The target is an ADP-ribosyltransferase from Enterococcaceae, possibly just one domain of it.

Target sequence: MNLPKTYNHSYISALKAYCFNQFRDINIILRYDIGDQEEFDKKTFDLYGKNASYTSNTQYNEFIYNIFLLDRMFENLSTNEELVVYRRFNPKFLPNIEIGQSKVDKGFVSTSLTENSLKRVLHSDINKCNSIAKIRVPKGTSCVSVGNDFYRKEDELLLNRGLEFILKNKQEDYYEFEIIKD

Starting minibinder: MSKKYSRAQKLMDFIEEEAEKNGVEISDEDLKMFFLILMTNPDIDFEFLKKKVRKLIEEKKKEEKQ

Backbone model:
């Protein structure tokens, strides 16, 4: 699945910005329901501090603009087949759920079509993302294929925000989810 | 963000429709400007914004004919 060529440059630019370096801040806004610049500044300081390499000088309203563009982009993008994707994540941010329970992720979710394409890193901050999620993506799920033109690997699938995930299985650091289709 | 966001969706629909009808492209900076005006002025008259969009598009049309 590819980004439709009929979308204007603004949608493409928002996707590129998200994929390059805005995904963290955008998902903070979404997952914590940040409503203004003051809340954004407080939350990012609490999470990463002023000197964290992930802190951005980009204003809250510019992130909101890019979220708005991404929402419009996703209105017309979905998979026409069932997919299985993989994601490395920090289990610190996983809500306490039992097998058979579900939770909505308010953020956009970057995934890979192959488990082997996940990067392994040796440093402690990156080691916090030491759990792997295997995710079944039903036909019709809102998502878009991204690749090198978006600073990502060719096998990356970006899932829309607001999807509901049910936990199907859990073994140590390996989780199996399924997206609940409407 | 939901009510202001809904009006932003309608404004974007209007901008895209008018730009297509008139064969012009609207820059990201102009789109962002209209978005920010709406988001920072929740009580602004929507028809006033539509008039501003039409004026911008007419100006873009004149520039392209030169």
């Amino acid at each position: 699945m590819n980004l439709p060529k009929t979308y204007n440059h603004s949608y493409i630019s928002a996707l590129k910005a998200y994929c390059f370096n805005q995904f963290r801040d955008i998902n903070i806004i979404l997952r914590y329901d940040i409503g203004d610049q003051e809340e954004f500044d407080k939350k990012t300081f609490d999470l990463y501090g002023k000197n964290a390499s992930y802190t951005s000088n980009t204003q809250y309203n510019e992130f909101i603009y890019n979220i708005f563009l991404l929402d419009r982009m996703f209105e017309n993008l979905s998979t026409n087949e069932e997919l299985v994707v993989y994601r490395r994540f920090n289990p610190k941010f996983l809500p306490n759920i039992e097998i058979g329970q579900s939770k909505v992720d308010k953020g956009f979710v970057s995934t890979s079509l192959t488990e082997n394409s996940l990067k392994r890193v040796l440093h402690s901050d990156i080691n916090k993302c030491n759990s792997i999620a295997k995710i079944r993506v039903p036909k019709g799920t809102s998502c878009v294929s991204v690749g090198n033109d978006f600073y990502r690997k060719e096998d990356e699938l970006l899932l829309n925000r607001g999807l509901e995930f049910i936990l199907k299985n859990k073994q140590e650091d390996y989780y199996e989810f399924e997206i609940i289709k409407d | 963000m939901s009510k202001k966001y809904s009006r932003a969706q309608k404004l974007m629909d209007f901008i895209e429709e008018e730009a297509e009808k008139n064969g012009v492209e609207i820059s990201d900076e102009d789109l962002k400007m209209f978005f920010l005006i709406l988001m920072t002025n929740p009580d602004i008259d929507f028809e006033f914004l539509k008039k501003k969009v039409r004026k911008l598009i007419e100006e873009k049309k004149k520039e392209e004919k030169q």

All structures and binding outcomes here are predictions from modelled interfaces, not measurements.

The first candidate was Q9I, in the binder's helix 1, where Gln9 had rested on the target's Phe68 and hydrogen-bonded to Arg72. What Q9I did to predicted binding was strengthen it greatly, so it became the baseline. Ile9 kept the Phe68 contact but gave up the hydrogen bonds. The binder shifted, its Lys4 finding the backbone of the target's Gly35 while its Glu16 lost a hydrogen bond to the target's Tyr11. A nonpolar side chain probably suited the aromatic ring better than an amide, though the repositioning may also have helped.

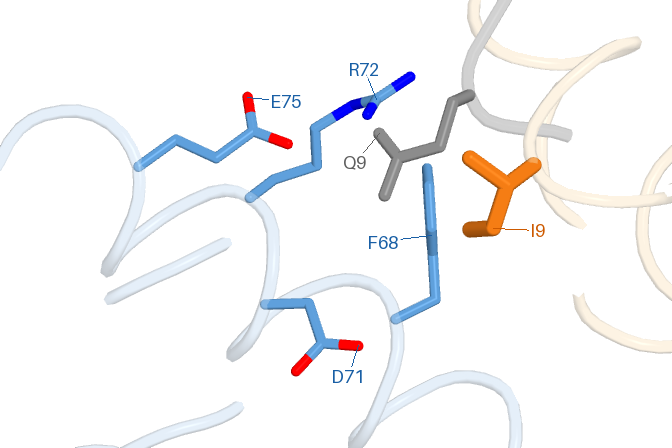
Q9I near the target's Phe68 and Arg72, with the old side chain gray, the new one orange and target residues blue. The close-ups each come from a single predicted structure, whose polar contacts are dashed; only those that persist from model to model count as bonds in the text.

Next came D13W with D28Y. The binder's Asp13 had formed a salt bridge with the target's Arg72, while Asp28, in helix 2, only grazed the target's Ser10 and Tyr65. The effect on predicted affinity was severely detrimental. No reliable bound arrangement emerged, so there were no new contacts to inspect. Losing the charge pair or accommodating two bulky rings could have been responsible.

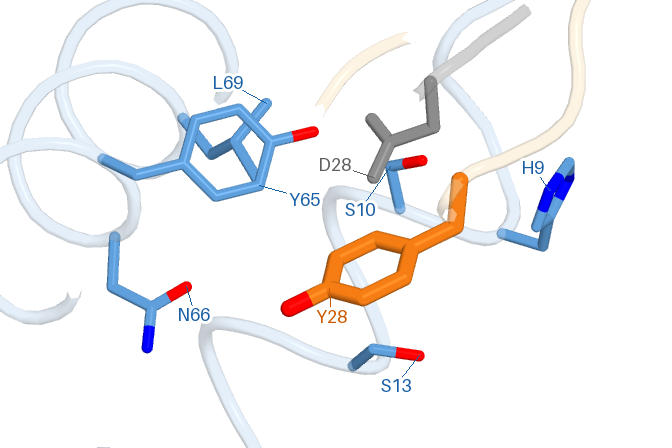
D28Y with the target's Ser10, Tyr65 and Leu69.

L36F changed a helix 2 leucine that had leaned on the target's Asn61. The mutation spared predicted affinity, and the baseline stayed. Phe36 reached the target's Glu62 and Tyr65 as well as Asn61, so there was apparently room for a ring, but touching more residues brought no clear benefit.

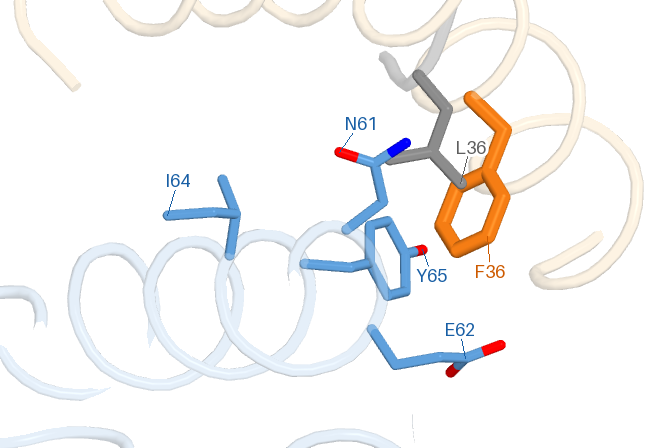
L36F beside the target's Asn61, Glu62 and Tyr65.

The binder was then altered by L36I, at that same contact with the target's Asn61. Its modelled grip was kept about as it was, and the mutation was not retained. Ile36 still sat against Asn61, suggesting that this position tolerated differently shaped hydrophobic side chains.

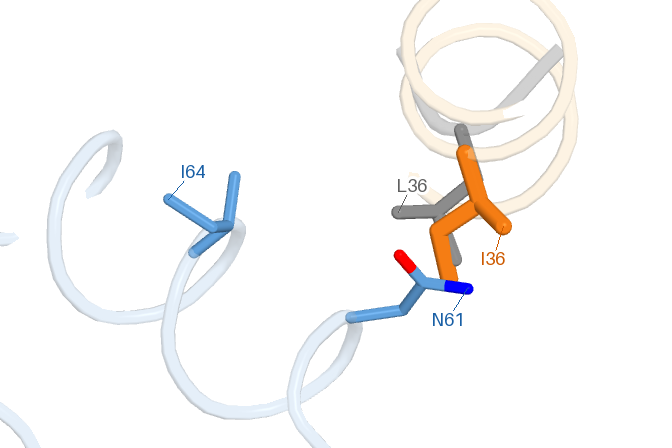
L36I beside the target's Asn61 and Ile64.

M12P with L36P replaced the binder's Met12, which lay on the target's Phe68, and Leu36, which met Asn61. This variant's predicted binding fell far short of the baseline's, and it could not be placed convincingly on the target. Proline lacks the backbone NH needed for helical hydrogen bonding, so putting one in each binding helix probably distorted the binding surface.

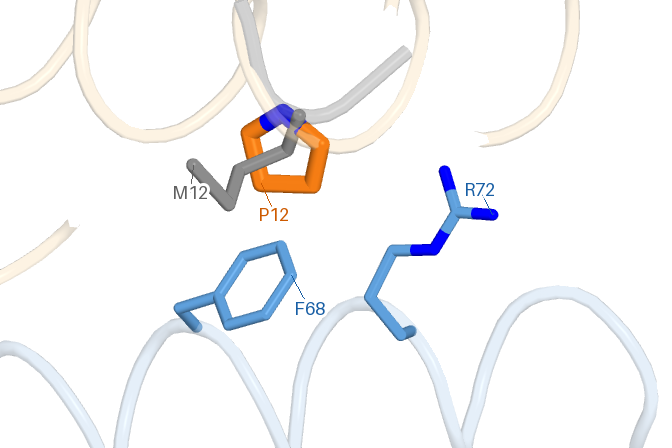
M12P with the target's Phe68 and Arg72.

Y5E was then paired with D13E, both in helix 1. The binder's Tyr5 had covered the target's Ile64 and Phe68 and hydrogen-bonded to Asp71, and Asp13 had paired with Arg72. With these mutations, the binder was expected to bind far less avidly. In a shifted pose, Glu5 formed a salt bridge with Arg72 but sat near the like-charged Asp71. Glu13 had no stable contact, and the binder's Glu16 lost its own bridge to Arg72. Trading aromatic packing for charge repulsion was a plausible cause, though D13E may have contributed.

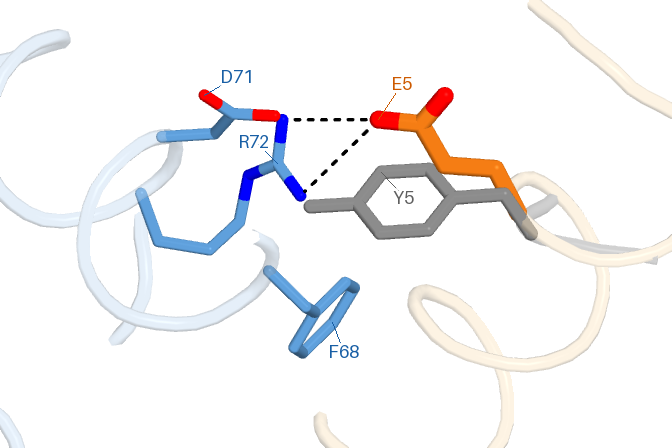
Y5E near the target's Phe68, Asp71 and Arg72, with the old binder overlaid on the new pose.

Another candidate combined Y5L, D28A and L36F. The binder's Tyr5 had engaged the target's Ile64, Phe68 and Asp71, Asp28 had brushed Ser10 and Tyr65, and Leu36 had touched Asn61. What the trio did to predicted binding was weaken it drastically, leaving no trustworthy pose. Since L36F alone had been harmless, suspicion fell on the other two. Leucine cannot supply tyrosine's ring or hydroxyl, and alanine offers no polar group at position 28.

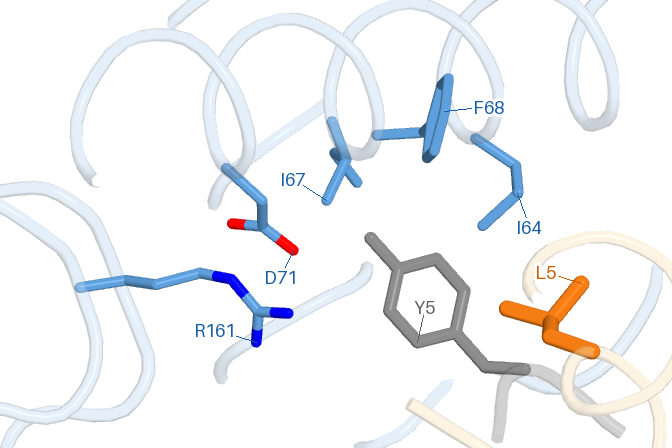
Y5L with the target's Ile64, Phe68 and Asp71.

D13A with K32L removed two binder charges. Asp13 had paired with the target's Arg72, while Lys32, in helix 2, had paired with Glu62 and lain against Tyr65. The effect on computed affinity was strongly detrimental, and the binding geometry was left uncertain. Neither replacement can form a salt bridge, so each helix presumably lost an electrostatic anchor.

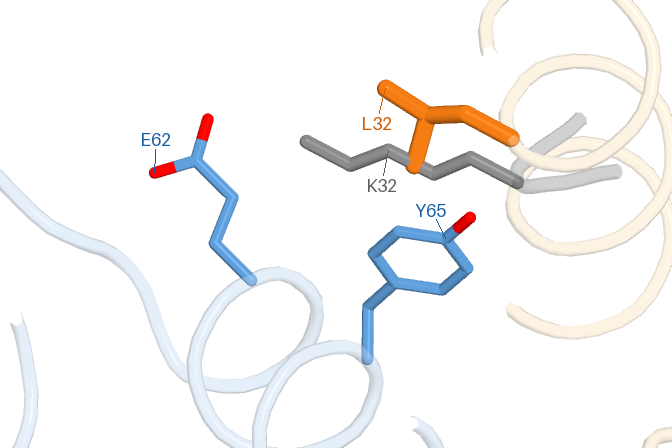
K32L beside the target's Glu62 and Tyr65.

D13M, E16D and F35L followed. The binder's Asp13 and Glu16 had both bridged to the target's Arg72, and Phe35, in helix 2, had nestled against Ile64, Tyr65 and Phe68. These mutations badly compromised predicted affinity, and no dependable complex was modelled. Removing one acid, shortening the other and shrinking a central hydrophobic residue could each have hurt.

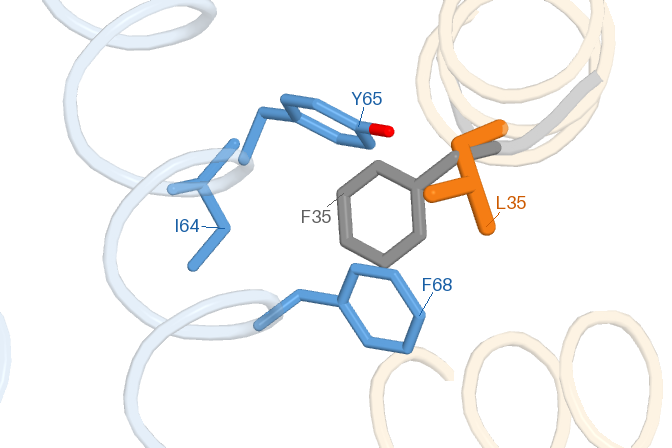
F35L by the target's Ile64, Tyr65 and Phe68, with the variant overlaid on the earlier design's pose.

The binder was next altered by Y5E and K32W. Its Tyr5 had contacted the target's Ile64, Phe68 and Asp71, and its Lys32 had contacted Glu62 and Tyr65. Its predicted grip was thereby loosened sharply, with no well-defined pose. Glu5 may again have been repelled by Asp71, and tryptophan could not replace lysine's charge opposite Glu62.

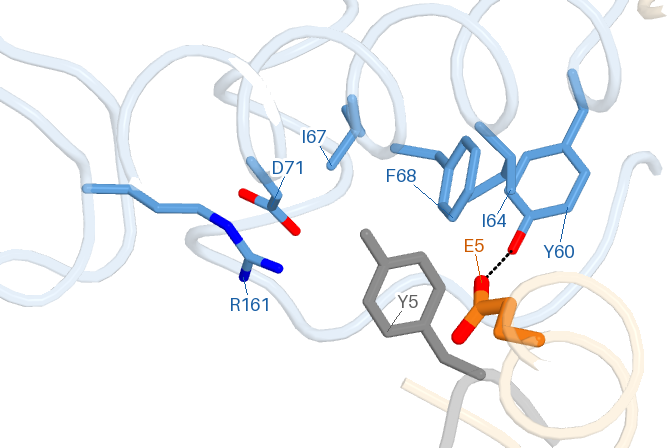
Y5E with the target's Ile64, Phe68, Asp71 and Arg161.

D28N was combined with L36F, changing the binder's glancing contact with the target's Ser10 and Tyr65 and its contact with Asn61. This variant's predicted binding outperformed the baseline's, and both mutations were carried forward. Asn28 hydrogen-bonded to Tyr65 and packed against it, while Phe36 met Asn61 and Glu62. Because L36F alone had changed little, D28N was the likelier contributor, possibly helped by the pairing. A neutral amide can donate as well as accept hydrogen bonds, and costs less to bury than a carboxylate.

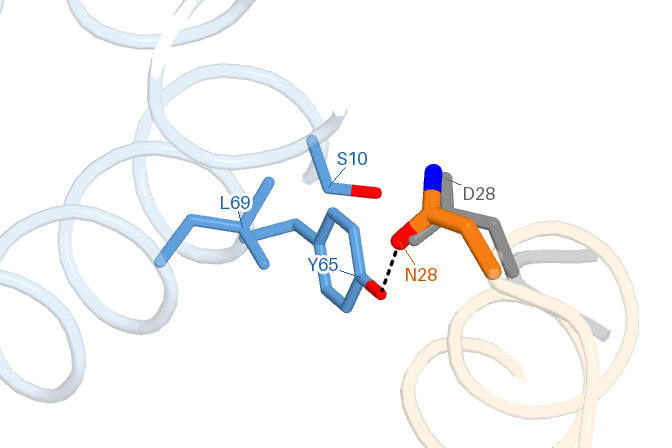
D28N near the target's Ser10, Tyr65 and Leu69.

On this new baseline came K10R with M12F. The binder's Lys10 had no persistent target contact, and Met12 lay on the target's Phe68. With these mutations, the binder was expected to bind much as before, and neither was kept. Arg10 stayed unengaged, while Phe12 spread across the target's Tyr65, Phe68 and Arg72. The pose moved and the binder's Met1 and Lys4 lost contacts, perhaps offsetting the extra packing.

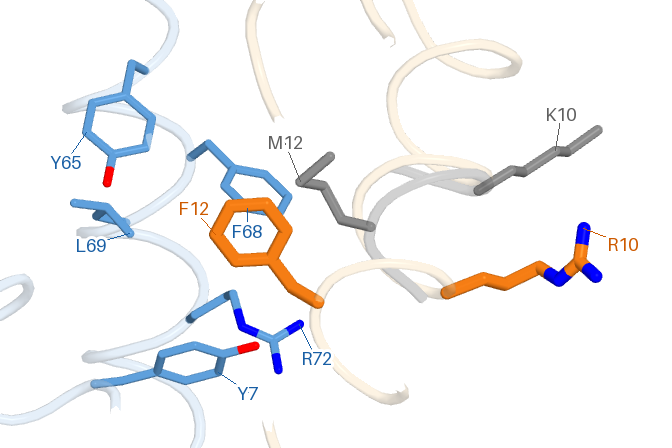
M12F and K10R, with the target's Tyr65, Phe68 and Arg72.

M12F was also tried alone, again replacing the methionine on the target's Phe68. What it did to predicted binding was leave it essentially as it was, so the baseline stood. Phe12 touched the same three target residues and made a backbone hydrogen bond with the target's Tyr7, but the binder's Ile9 lost contact with Phe68. The ring seemed to redistribute packing rather than improve it.

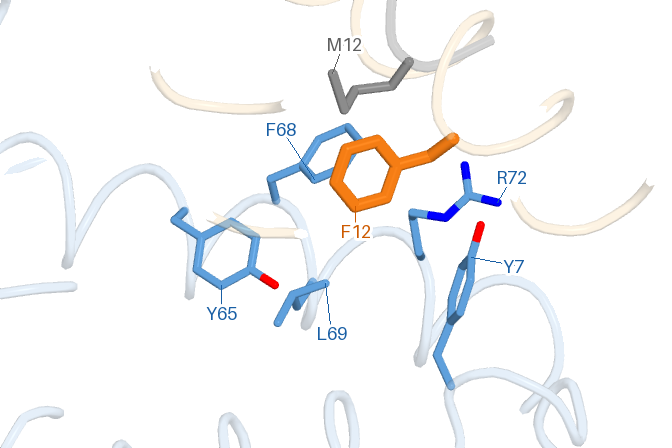
M12F among the target's Tyr7, Tyr65, Phe68 and Arg72.

I9M, M12F and L56V were then combined. The binder's Ile9 and Met12 had both rested on the target's Phe68, while Leu56, in helix 3, had no lasting target contact. The effect on predicted affinity was beneficial, and all three entered the baseline. In a shifted pose, Met9 reached the target's Phe68, Asp71 and Arg72, with a backbone hydrogen bond to Arg72. Phe12 lay against Phe68 and Arg72, the binder's Glu16 regained the target's Tyr11, and Val56 stayed off the interface. Flexible methionine may have fitted beside Phe12 better than branched isoleucine, but neither I9M nor L56V was tested alone.

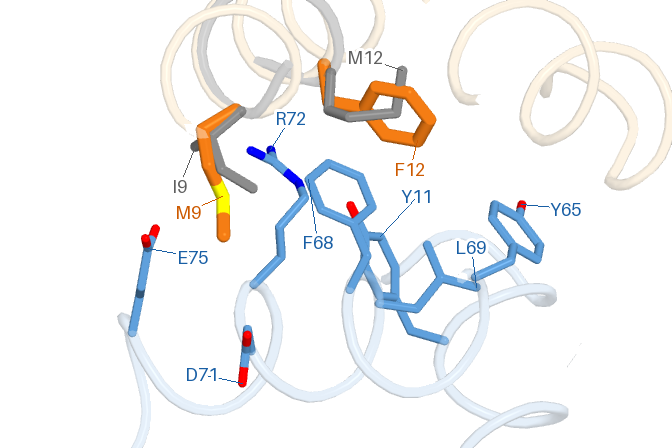
I9M and M12F near the target's Phe68, Asp71 and Arg72, with the old binder overlaid on the new pose.

E16D, E25Q and F35S were tried on that design. The binder's Glu16 had engaged the target's Tyr11 and Arg72, Glu25, in a loop, had touched the target's Asn8, and Phe35 had fitted against Ile64, Tyr65 and Phe68. The mutations heavily compromised predicted affinity and were dropped. The binder shifted, with Asp16 holding no stable contact, Gln25 just skimming the target's His9, and Ser35 keeping only Tyr65. Aspartate was probably too short and serine too small and polar, though their effects could not be separated.

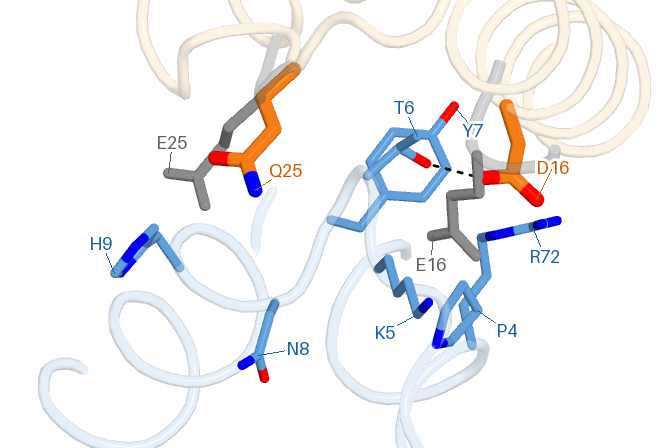
E16D and E25Q, with the target's Asn8, His9 and Arg72.

The best design overall therefore carried Q9M, M12F, D28N, L36F and L56V. It had a confidently modelled interface and was predicted to bind far better than the starting binder.

Final sequence: MSKKYSRAMKLFDFIEEEAEKNGVEISNEDLKMFFFILMTNPDIDFEFLKKKVRKVIEEKKKEEKQ

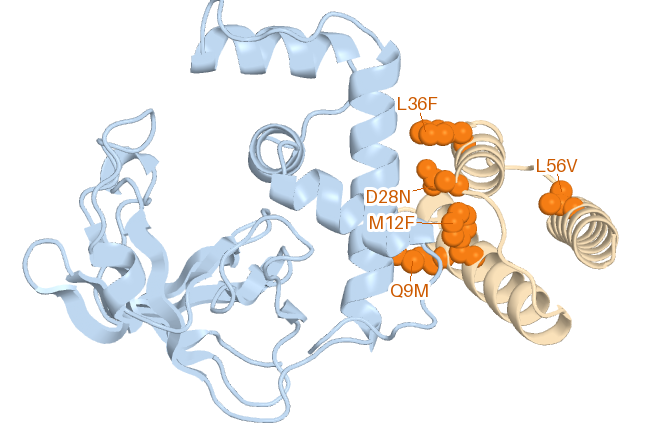
The final complex, with the target pale blue, the binder pale orange and the side chains that differ from the start as orange spheres.

Overall, the predictions favored hydrophobic coverage of the target's Ile64, Tyr65 and Phe68. On the binder, that meant Tyr5, whose hydroxyl also reached the target's Asp71, a small Ala8, a nonpolar residue at 9 (isoleucine, or methionine alongside Phe12), and Phe35. Position 12 accepted methionine or phenylalanine, and position 36 accepted leucine, isoleucine or phenylalanine. Around this patch, the favored designs had Asp13 and Glu16 facing the target's Arg72, Lys32 facing Glu62, and a neutral Asn28 hydrogen-bonding to Ser10 and Tyr65.

The predictions argued against prolines in the binding helices, an acid near the target's Asp71, smaller residues at binder positions 5 and 35, and removing or resizing the salt-bridging side chains. Those warnings all came from combined mutations, so the cost of any single one remained uncertain.